# Substitutions in a nanobody against a Methylobacterium protein

The starting design was a nanobody (VHH) modelled against a largely helical surface of its target, a Methylobacterium protein of unassigned function.

Target sequence: MNEMIAQPSPSSDPARLALTESALAAADGLWRAEMLRNYGPDGVLSYAYAPEGQGGLGTLLRRTYEARRIAIALWRQERRRG

Starting nanobody: EVQLVESGGGVVQPGGSLRLSCAASGFTFSNNIMYWYRQAAGIERELIAAIFSSGITGYVDSVKGRFTISRDNSENTMYLQMNSLRAEDTGLYYCARLEIRGDYSEVTDFSKSWGQGTLVTVSS

Computed backbone of the complex, before any changes:
């Protein structure tokens, strides 16, 4: 993801920040559901920061992981603006 | 009956532009995160852009500033505007989806969540 130049300006759009938070919550929930399905109740604790948490190419787990990565980046970008 | 149909590919010169479309049917389009992926010869498919149901968008570094993803929920269609095209953008472009709050326990073939692709060739 691009490194964003932080602006401490209060000009950020609170509605956009809320949308990025909602997108992150949804993507994280989907990813956590796939981690449970693939690895059981301890999946997130065991593998959140390991390659297993990324999933294989073309898998549903990978697609949820990719949504989550993008949502985190968008949320971080919007937080920097505000 | 889920279908994703990509179109709009073609041959362009470096620096040129193309607009891709992804026509969707058989699911509730507005409940889905939509993606563009691309696949160059000999390389695995790579994510290039995503658009969330809210309309917020994200891009990988290699296309940011050059590509714009958008969606029209009333037409069940997603678009990719590609500007300043480069030779490395050559490949098959696929749209894909991820349903928010979907139950995938009964999906028998997740590979059907891709279209057939549309070919983009940037000749140099």
């Amino acid at each position: 993801m691009n490194e964003m130049i932080a602006q401490p300006s209060p000009s950020s759009d609170p509605a956009r920040l809320a949308l990025t938070e909602s997108a992150l919550a949804a993507a994280d929930g989907l990813w956590r559901a796939e981690m449970l399905r693939n690895y059981g109740p301890d999946g997130v604790l065991s593998y959140a920061y390991a390659p297993e948490g990324q999933g294989g190419l073309g898998t549903l787990l990978r697609r949820t992981y990719e949504a989550r990565r993008i949502a985190i980046a968008l949320w971080r970008q919007e937080r920097r603006r505000g | 009956e889920v279908q994703l149909v990509e179109s709009g590919g073609g041959v362009v010169q470096p620096g040129g532009s193309l607009r891709l479309s992804c026509a969707a049917s058989g699911f509730t389009f507005s409940n889905n995160i939509m993606y563009w992926y691309r696949q160059a010869a000999g390389i695995e498919r790579e994510l290039i852009a995503a658009i969330f149901s809210s309309g917020i968008t994200g891009y990988v570094d290699s296309v940011k500033g050059r590509f714009t993803i958008s969606r029209d929920n009333s037409e069940n269609t997603m678009y990719l505007q590609m500007n300043s095209l480069r030779a490395e953008d050559t490949g098959l472009y696929y749209c894909a989806r991820l349903e928010i709050r979907g139950d995938y326990s009964e999906v028998t073939d997740f590979s059907k969540s891709w279209g057939q692709g549309t070919l983009v060739t940037v000749s140099s």

Residues are numbered sequentially along each chain, not by an antibody scheme. Every structure, and every gain, loss or lack of change described here, was estimated by computation rather than measured.

Target Arg63 was surrounded by binder residues: Tyr35 in CDR1 hydrogen-bonded to its backbone, Ser113 and the backbone of Arg97 in CDR3 also bonded to it, and Leu98, Phe110 and Trp114 packed against it. In CDR2, Phe52 and Ile56 covered a mostly nonpolar patch that included target Leu19, Ala23, Ile70 and Leu74. From the framework, Tyr37 hydrogen-bonded to target Glu66, Leu47 lay against target Glu66 and Ile70, and Glu44 met target Leu57.

Each mutant was compared with its parent, the best design up to that point.

## Y35A

Y35A greatly reduced predicted binding. Tyr35 had both packed against target Arg63 and bonded to its backbone, whereas the mutant could not be placed reliably. A methyl group was probably too small to fill this space.

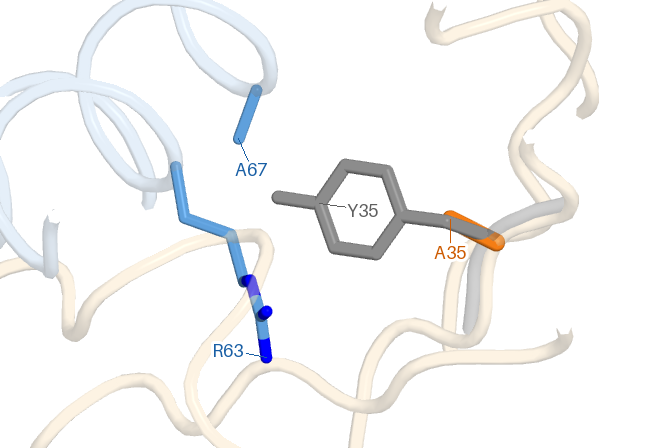
Y35A overlaid on the parent's pose, with the old side chain gray, the new one orange, and target Arg63 and Ala67 blue. Throughout, dashed lines are the polar contacts of just the one model drawn; the description keeps to bonds found in a majority of the models.

## F52L

F52L was predicted to destabilize the complex strongly. The ring had covered target Ala23, Ala67, Ile70 and Ala71, and no dependable pose emerged with leucine. Alanines leave a shallow surface on a helix, which may suit a broad, flat ring better than a branched chain.

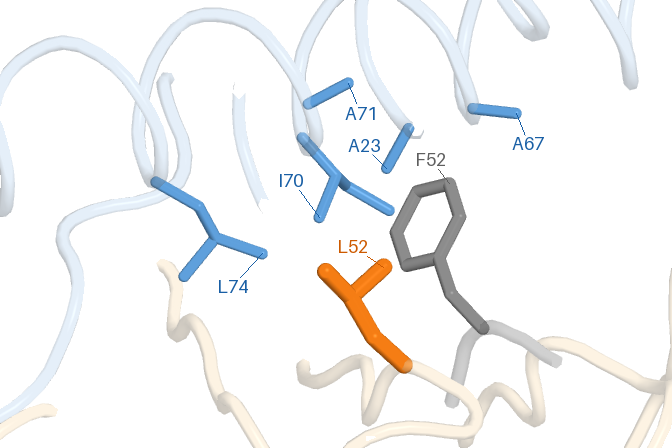
F52L beside target Ala23, Ala67, Ile70 and Ala71.

## R97Y

With R97Y, predicted binding was reduced. Arg97 had bonded to target Arg63 through its backbone, which tyrosine could in principle also do. The mutant's placement was uncertain, so the contacts left the loss unexplained.

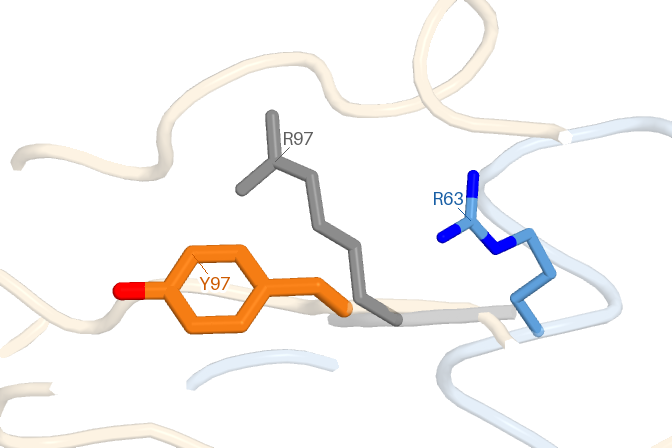
R97Y beside target Arg63.

## S54I

S54I reduced predicted binding. Ser54 in CDR2 had only grazed target Leu19. Although isoleucine is a natural partner for leucine, the mutant had no convincing pose, perhaps because this edge position needed something smaller or more polar.

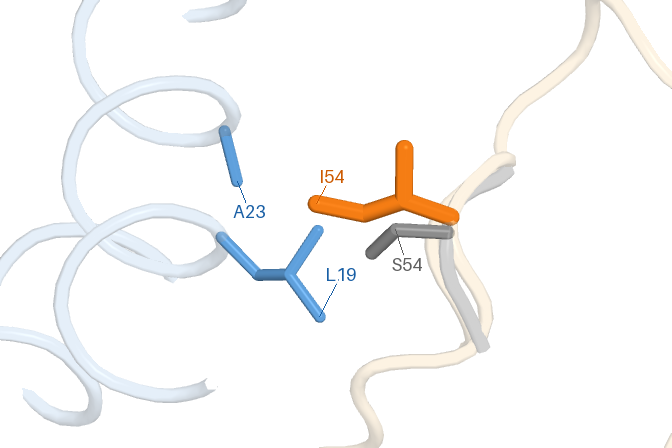
S54I overlaid on the parent's pose, near target Leu19 and Ala23.

## T57I+L98Y+Y104F

Predicted binding fell sharply with T57I+L98Y+Y104F. Leu98 had nestled among target Leu30, Arg63 and Thr64, while Thr57 brushed target Leu74 and Tyr104 had no consistent partner. Crowding by Tyr98 was plausible, but three substitutions and an unresolved pose left the cause open.

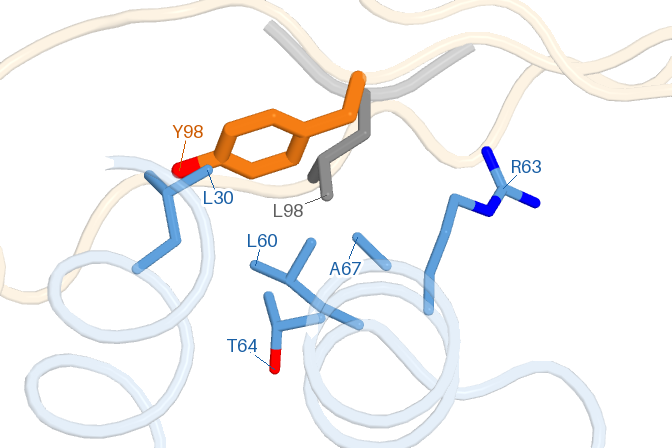
L98Y overlaid on the parent's pose, among target Leu30, Arg63 and Thr64.

## Y59Q

Y59Q left predicted binding essentially unchanged. Tyr59 had made no lasting contact, and glutamine only skimmed target Ile5 and Ala6, consistent with a peripheral position. The starting design remained the parent.

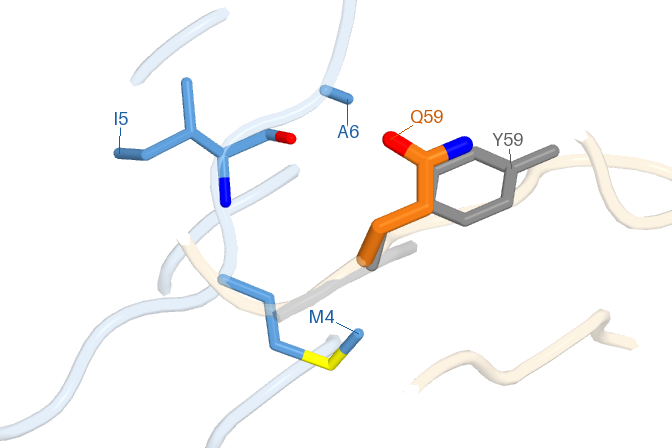
Y59Q near target Met4, Ile5 and Ala6.

## E99D

E99D greatly improved predicted binding, and this mutant became the parent. Both glutamate and aspartate made only glancing contact with target Leu30, so the contacts did not explain the gain. Shortening the side chain while keeping its charge may have affected how CDR3 sat.

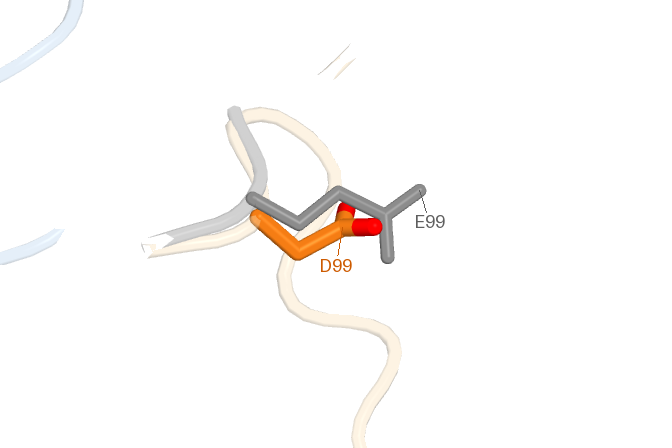
E99D, with no target residue close enough to be drawn.

## I33Y+I56T+S113D

I33Y+I56T+S113D was predicted to destabilize the complex severely, and its pose was unreliable. Ile56 had rested on target Leu19, Thr20, Ala23 and Leu74, where threonine would offer less nonpolar surface. Ile33 and Ser113 had lightly touched target Ala67 and Arg63, respectively, and their replacements could also have contributed.

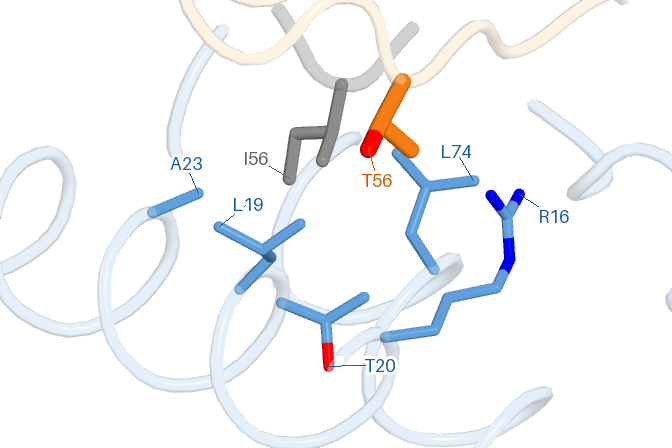
I56T beside target Leu19, Thr20, Ala23 and Leu74.

## G58F+F110Y+S113W

For G58F+F110Y+S113W, predicted binding was much reduced. Phe58 packed against target Ile70, Trp113 against target Arg63, and Phe52 gained target Leu74. However, where Phe110 had spanned target Thr59, Leu60 and Arg63, Tyr110 kept only Leu60, and binder Leu47 lost target Glu66. The added bulk apparently did not repay the packing it disturbed.

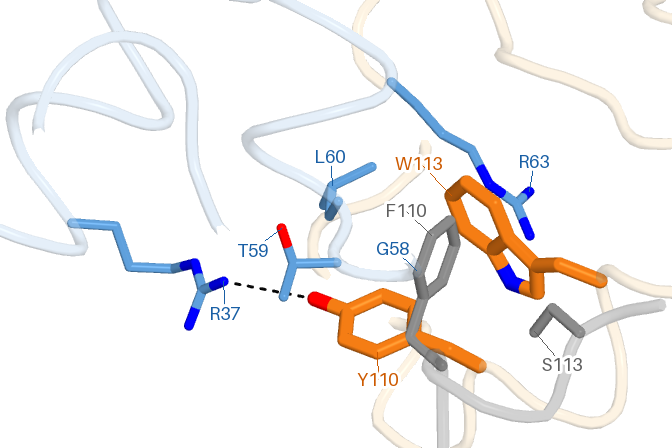
F110Y and S113W near target Thr59, Leu60 and Arg63.

## F52L+R97K+S113A

F52L+R97K+S113A reduced predicted binding steeply, leaving no trustworthy pose. Phe52 had covered target Ala23, Ile70 and Ala71, while Arg97 and Ser113 adjoined target Arg63. Since F52L alone had been costly in the starting design, losing the ring was a likely contributor.

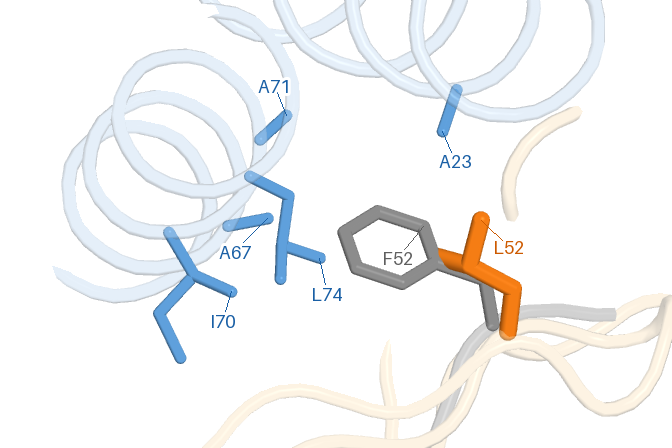
F52L overlaid on the parent's pose, facing target Ala23, Ile70 and Ala71.

## Y35F+A96S+G102A

A large drop in predicted binding followed Y35F+A96S+G102A. Phenylalanine lacked the hydroxyl available to Tyr35 for bonding to target Arg63. Ala96 and Gly102 had made marginal contacts with target Arg63 and Leu30, respectively, but replacing them could have reshaped CDR3. The mutant had no settled pose, and these effects could not be separated.

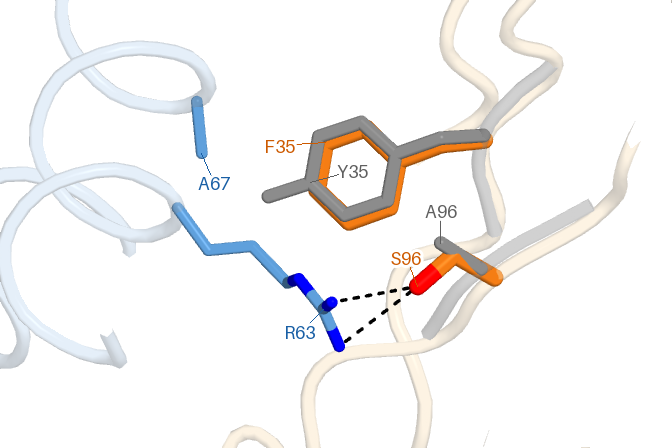
Y35F and A96S beside target Arg63 and Ala67.

## F52Y+S105G+S111Y

F52Y+S105G+S111Y was predicted to be strongly destabilizing, and its placement was doubtful. Tyr52 added a hydroxyl to a ring that had faced nonpolar target Ala23, Ile70 and Ala71, possibly leaving it without a partner. Ser105 had lacked steady contact and Ser111 had grazed target Gly58, though either substitution might have altered the loop.

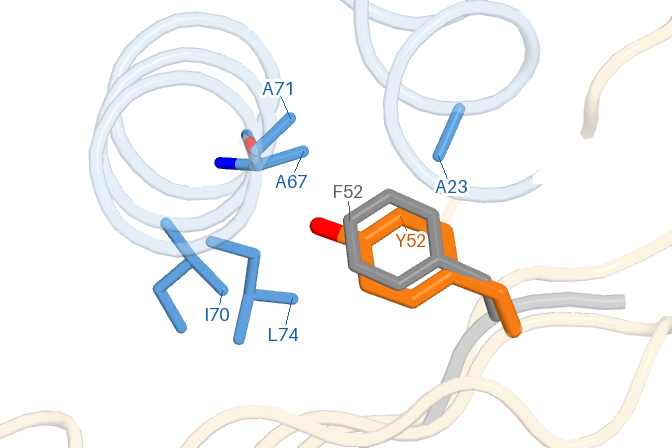
F52Y overlaid on the parent's pose, near target Ala23, Ile70 and Ala71.

## Y35R+L98Y+D99S

Predicted binding was far lower for Y35R+L98Y+D99S, which yielded no clear pose. In the parent's arrangement, Arg35 would bring positive charge near target Arg63, and Tyr98 might crowd target Leu30 and Thr64. The previously favorable Asp99 was also lost, so no single substitution could be blamed.

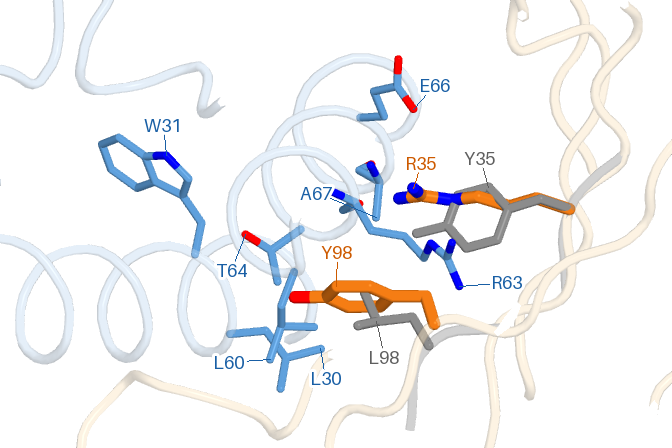
L98Y and Y35R overlaid on the parent's pose, near target Leu30, Arg63, Thr64 and Glu66.

## F52V

F52V greatly reduced predicted binding. The mutant could not be positioned with confidence, and valine was probably too short to bridge target Ala23, Ile70 and Ala71 as phenylalanine had. As with leucine, being hydrophobic did not seem sufficient.

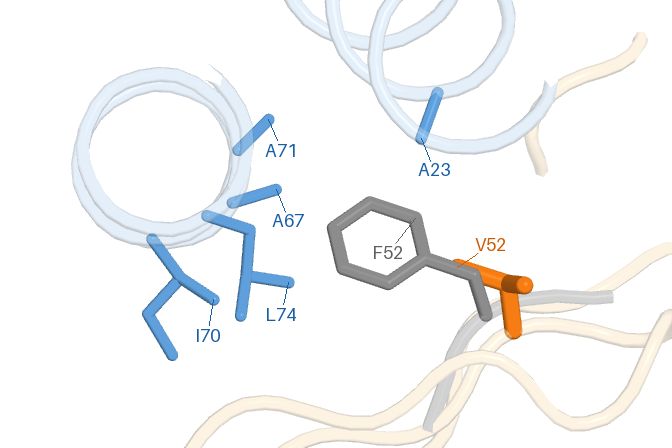
F52V overlaid on the parent's pose, beside target Ala23, Ile70 and Ala71.

## F52M+F110Q+S113K

F52M+F110Q+S113K was predicted to destabilize the complex greatly. It removed one ring from around target Ile70 and another from target Thr59, Leu60 and Arg63, while introducing lysine near that arginine. Lost packing and charge repulsion were both plausible, but no reliable pose was available to examine.

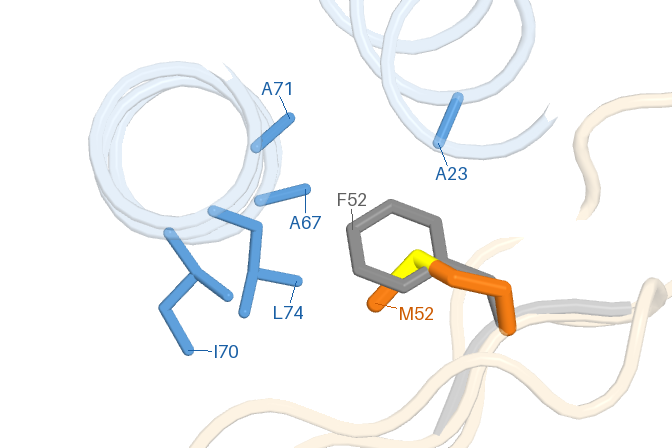
F52M overlaid on the parent's pose, with target Ala23, Ile70 and Ala71.

## N32S+Y35L+D99E

N32S+Y35L+D99E improved predicted binding and became the parent, returning position 99 to glutamate. Leu35 packed against target Arg63 without tyrosine's hydrogen bond. Position 32 still had no steady contact, and position 99 still grazed target Leu30.

Elsewhere, binder Ile33, Ala50 and Ile56 gained packing with target Ala27, Ile70 and Arg16, respectively, while binder Tyr37, Tyr104 and Phe110 lost packing with target Glu66, Leu60 and Arg63. The nanobody seemed to have resettled, although this mutant alone could not show which substitution helped.

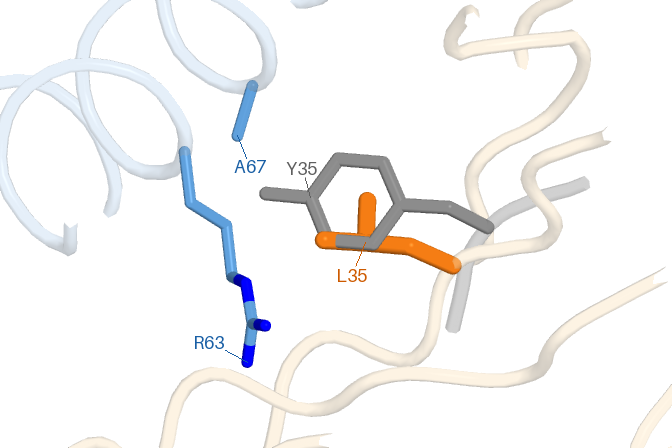
Y35L beside target Arg63 and Ala67.

## T57Y+G58Y+L98D

T57Y+G58Y+L98D sharply reduced predicted binding and gave no credible pose. Aspartate would put a charge where Leu98 had packed among target Leu30, Arg63 and Thor64, and burying a charge can be costly even beside arginine. The two tyrosines, replacing small residues near target Leu74, might also have been too bulky.

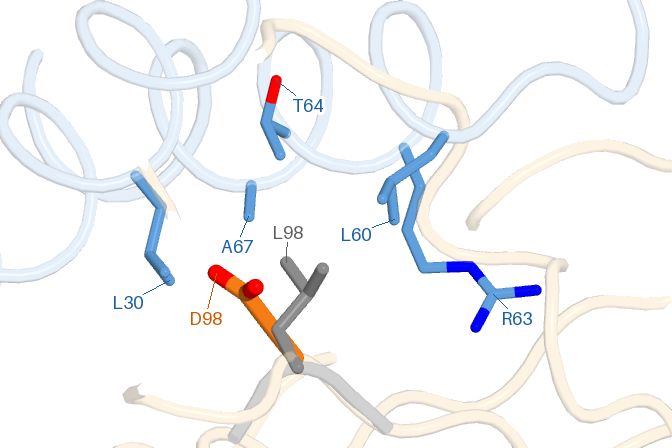
L98D overlaid on the parent's pose, among target Leu30, Arg63 and Thr64.

## S54T+D103G+V107E

S54T+D103G+V107E was predicted to stabilize the complex, and all three substitutions were carried forward. Thr54 packed against target Leu19, which serine had only brushed. Threonine adds a methyl while keeping the hydroxyl, perhaps a better compromise than isoleucine, though its effect was not isolated. Positions 103 and 107 had no steady contact before or after. Binder Phe110 regained target Arg63, while Tyr104 lost target Ala26 and Gly29.

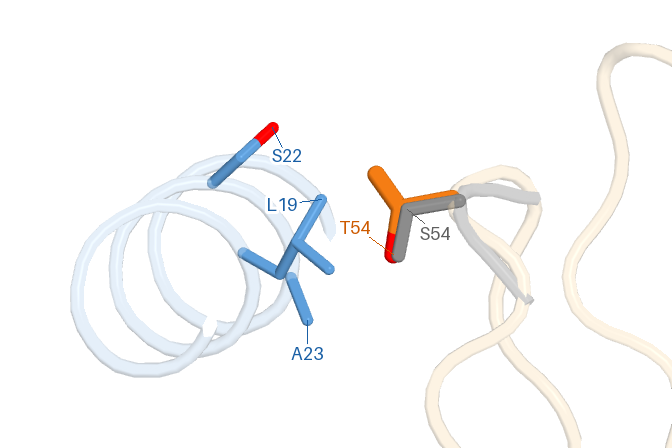
S54T beside target Leu19, Ser22 and Ala23.

## L35Y

With L35Y, predicted binding was greatly reduced. Tyrosine restored the hydrogen bond to the backbone of target Arg63, and binder Phe52, Glu107 and Ser113 gained contacts with target Ala67, Leu60 and Arg63, respectively. Yet binder Ile33 lost target Ala27, and Ala50 lost target Ile70. This single reversal showed that leucine was favored in this background, possibly because it let those neighbors pack closely. An extra hydrogen bond did not guarantee a better design.

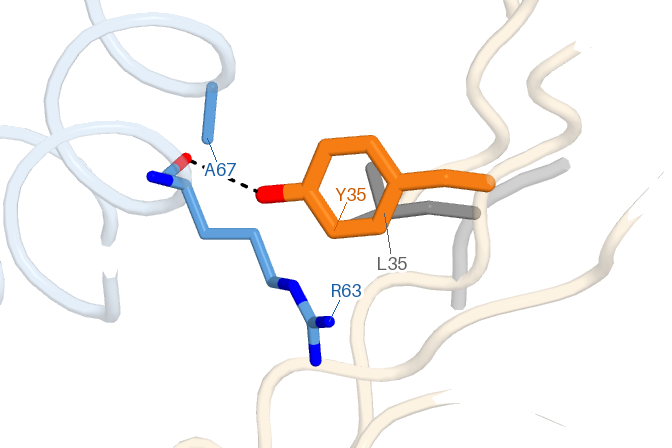
L35Y beside target Arg63 and Ala67.

## The best design and what the target favored

The best design carried N32S+Y35L+S54T+D103G+V107E. Its predicted binding was greatly improved over the start, and its interface was modelled with confidence.

Final nanobody: EVQLVESGGGVVQPGGSLRLSCAASGFTFSNSIMLWYRQAAGIERELIAAIFSTGITGYVDSVKGRFTISRDNSENTMYLQMNSLRAEDTGLYYCARLEIRGGYSEETDFSKSWGQGTLVTVSS

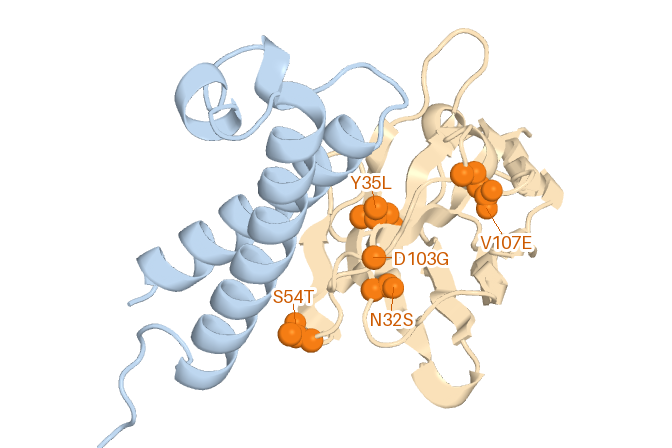
The final complex, with the target pale blue, the binder pale orange and side chains that differ from the start as orange spheres.

The predictions favored a binder that enclosed target Arg63 with nonpolar side chains: medium-sized Leu35 and Leu98, small Ala96, and aromatic Phe110 and Trp114. Hydrogen bonds accompanied this packing, from Ser113 and the Arg97 backbone to target Arg63, and from Tyr37 to target Glu66.

On the neighboring patch of target Ala23, Ile70 and Ala71, they favored phenylalanine at binder position 52, with Thr54 and Ile56 reaching target Leu19. Single substitutions directly supported Leu35, Phe52 and Arg97, the last despite lying near the like charge of target Arg63. Evidence for Thr54, Ile56, Leu98 and Phe110 came only from combined mutants.

The predictions disfavored smaller aliphatic residues at binder position 52, alanine or tyrosine at 35, isoleucine at 54 and tyrosine at 97. More tentatively, they argued against bulk or charge at 98 and 113, and against added polarity at 52, 56 and 110. Overall, they favored closely fitting nonpolar side chains over simply larger ones.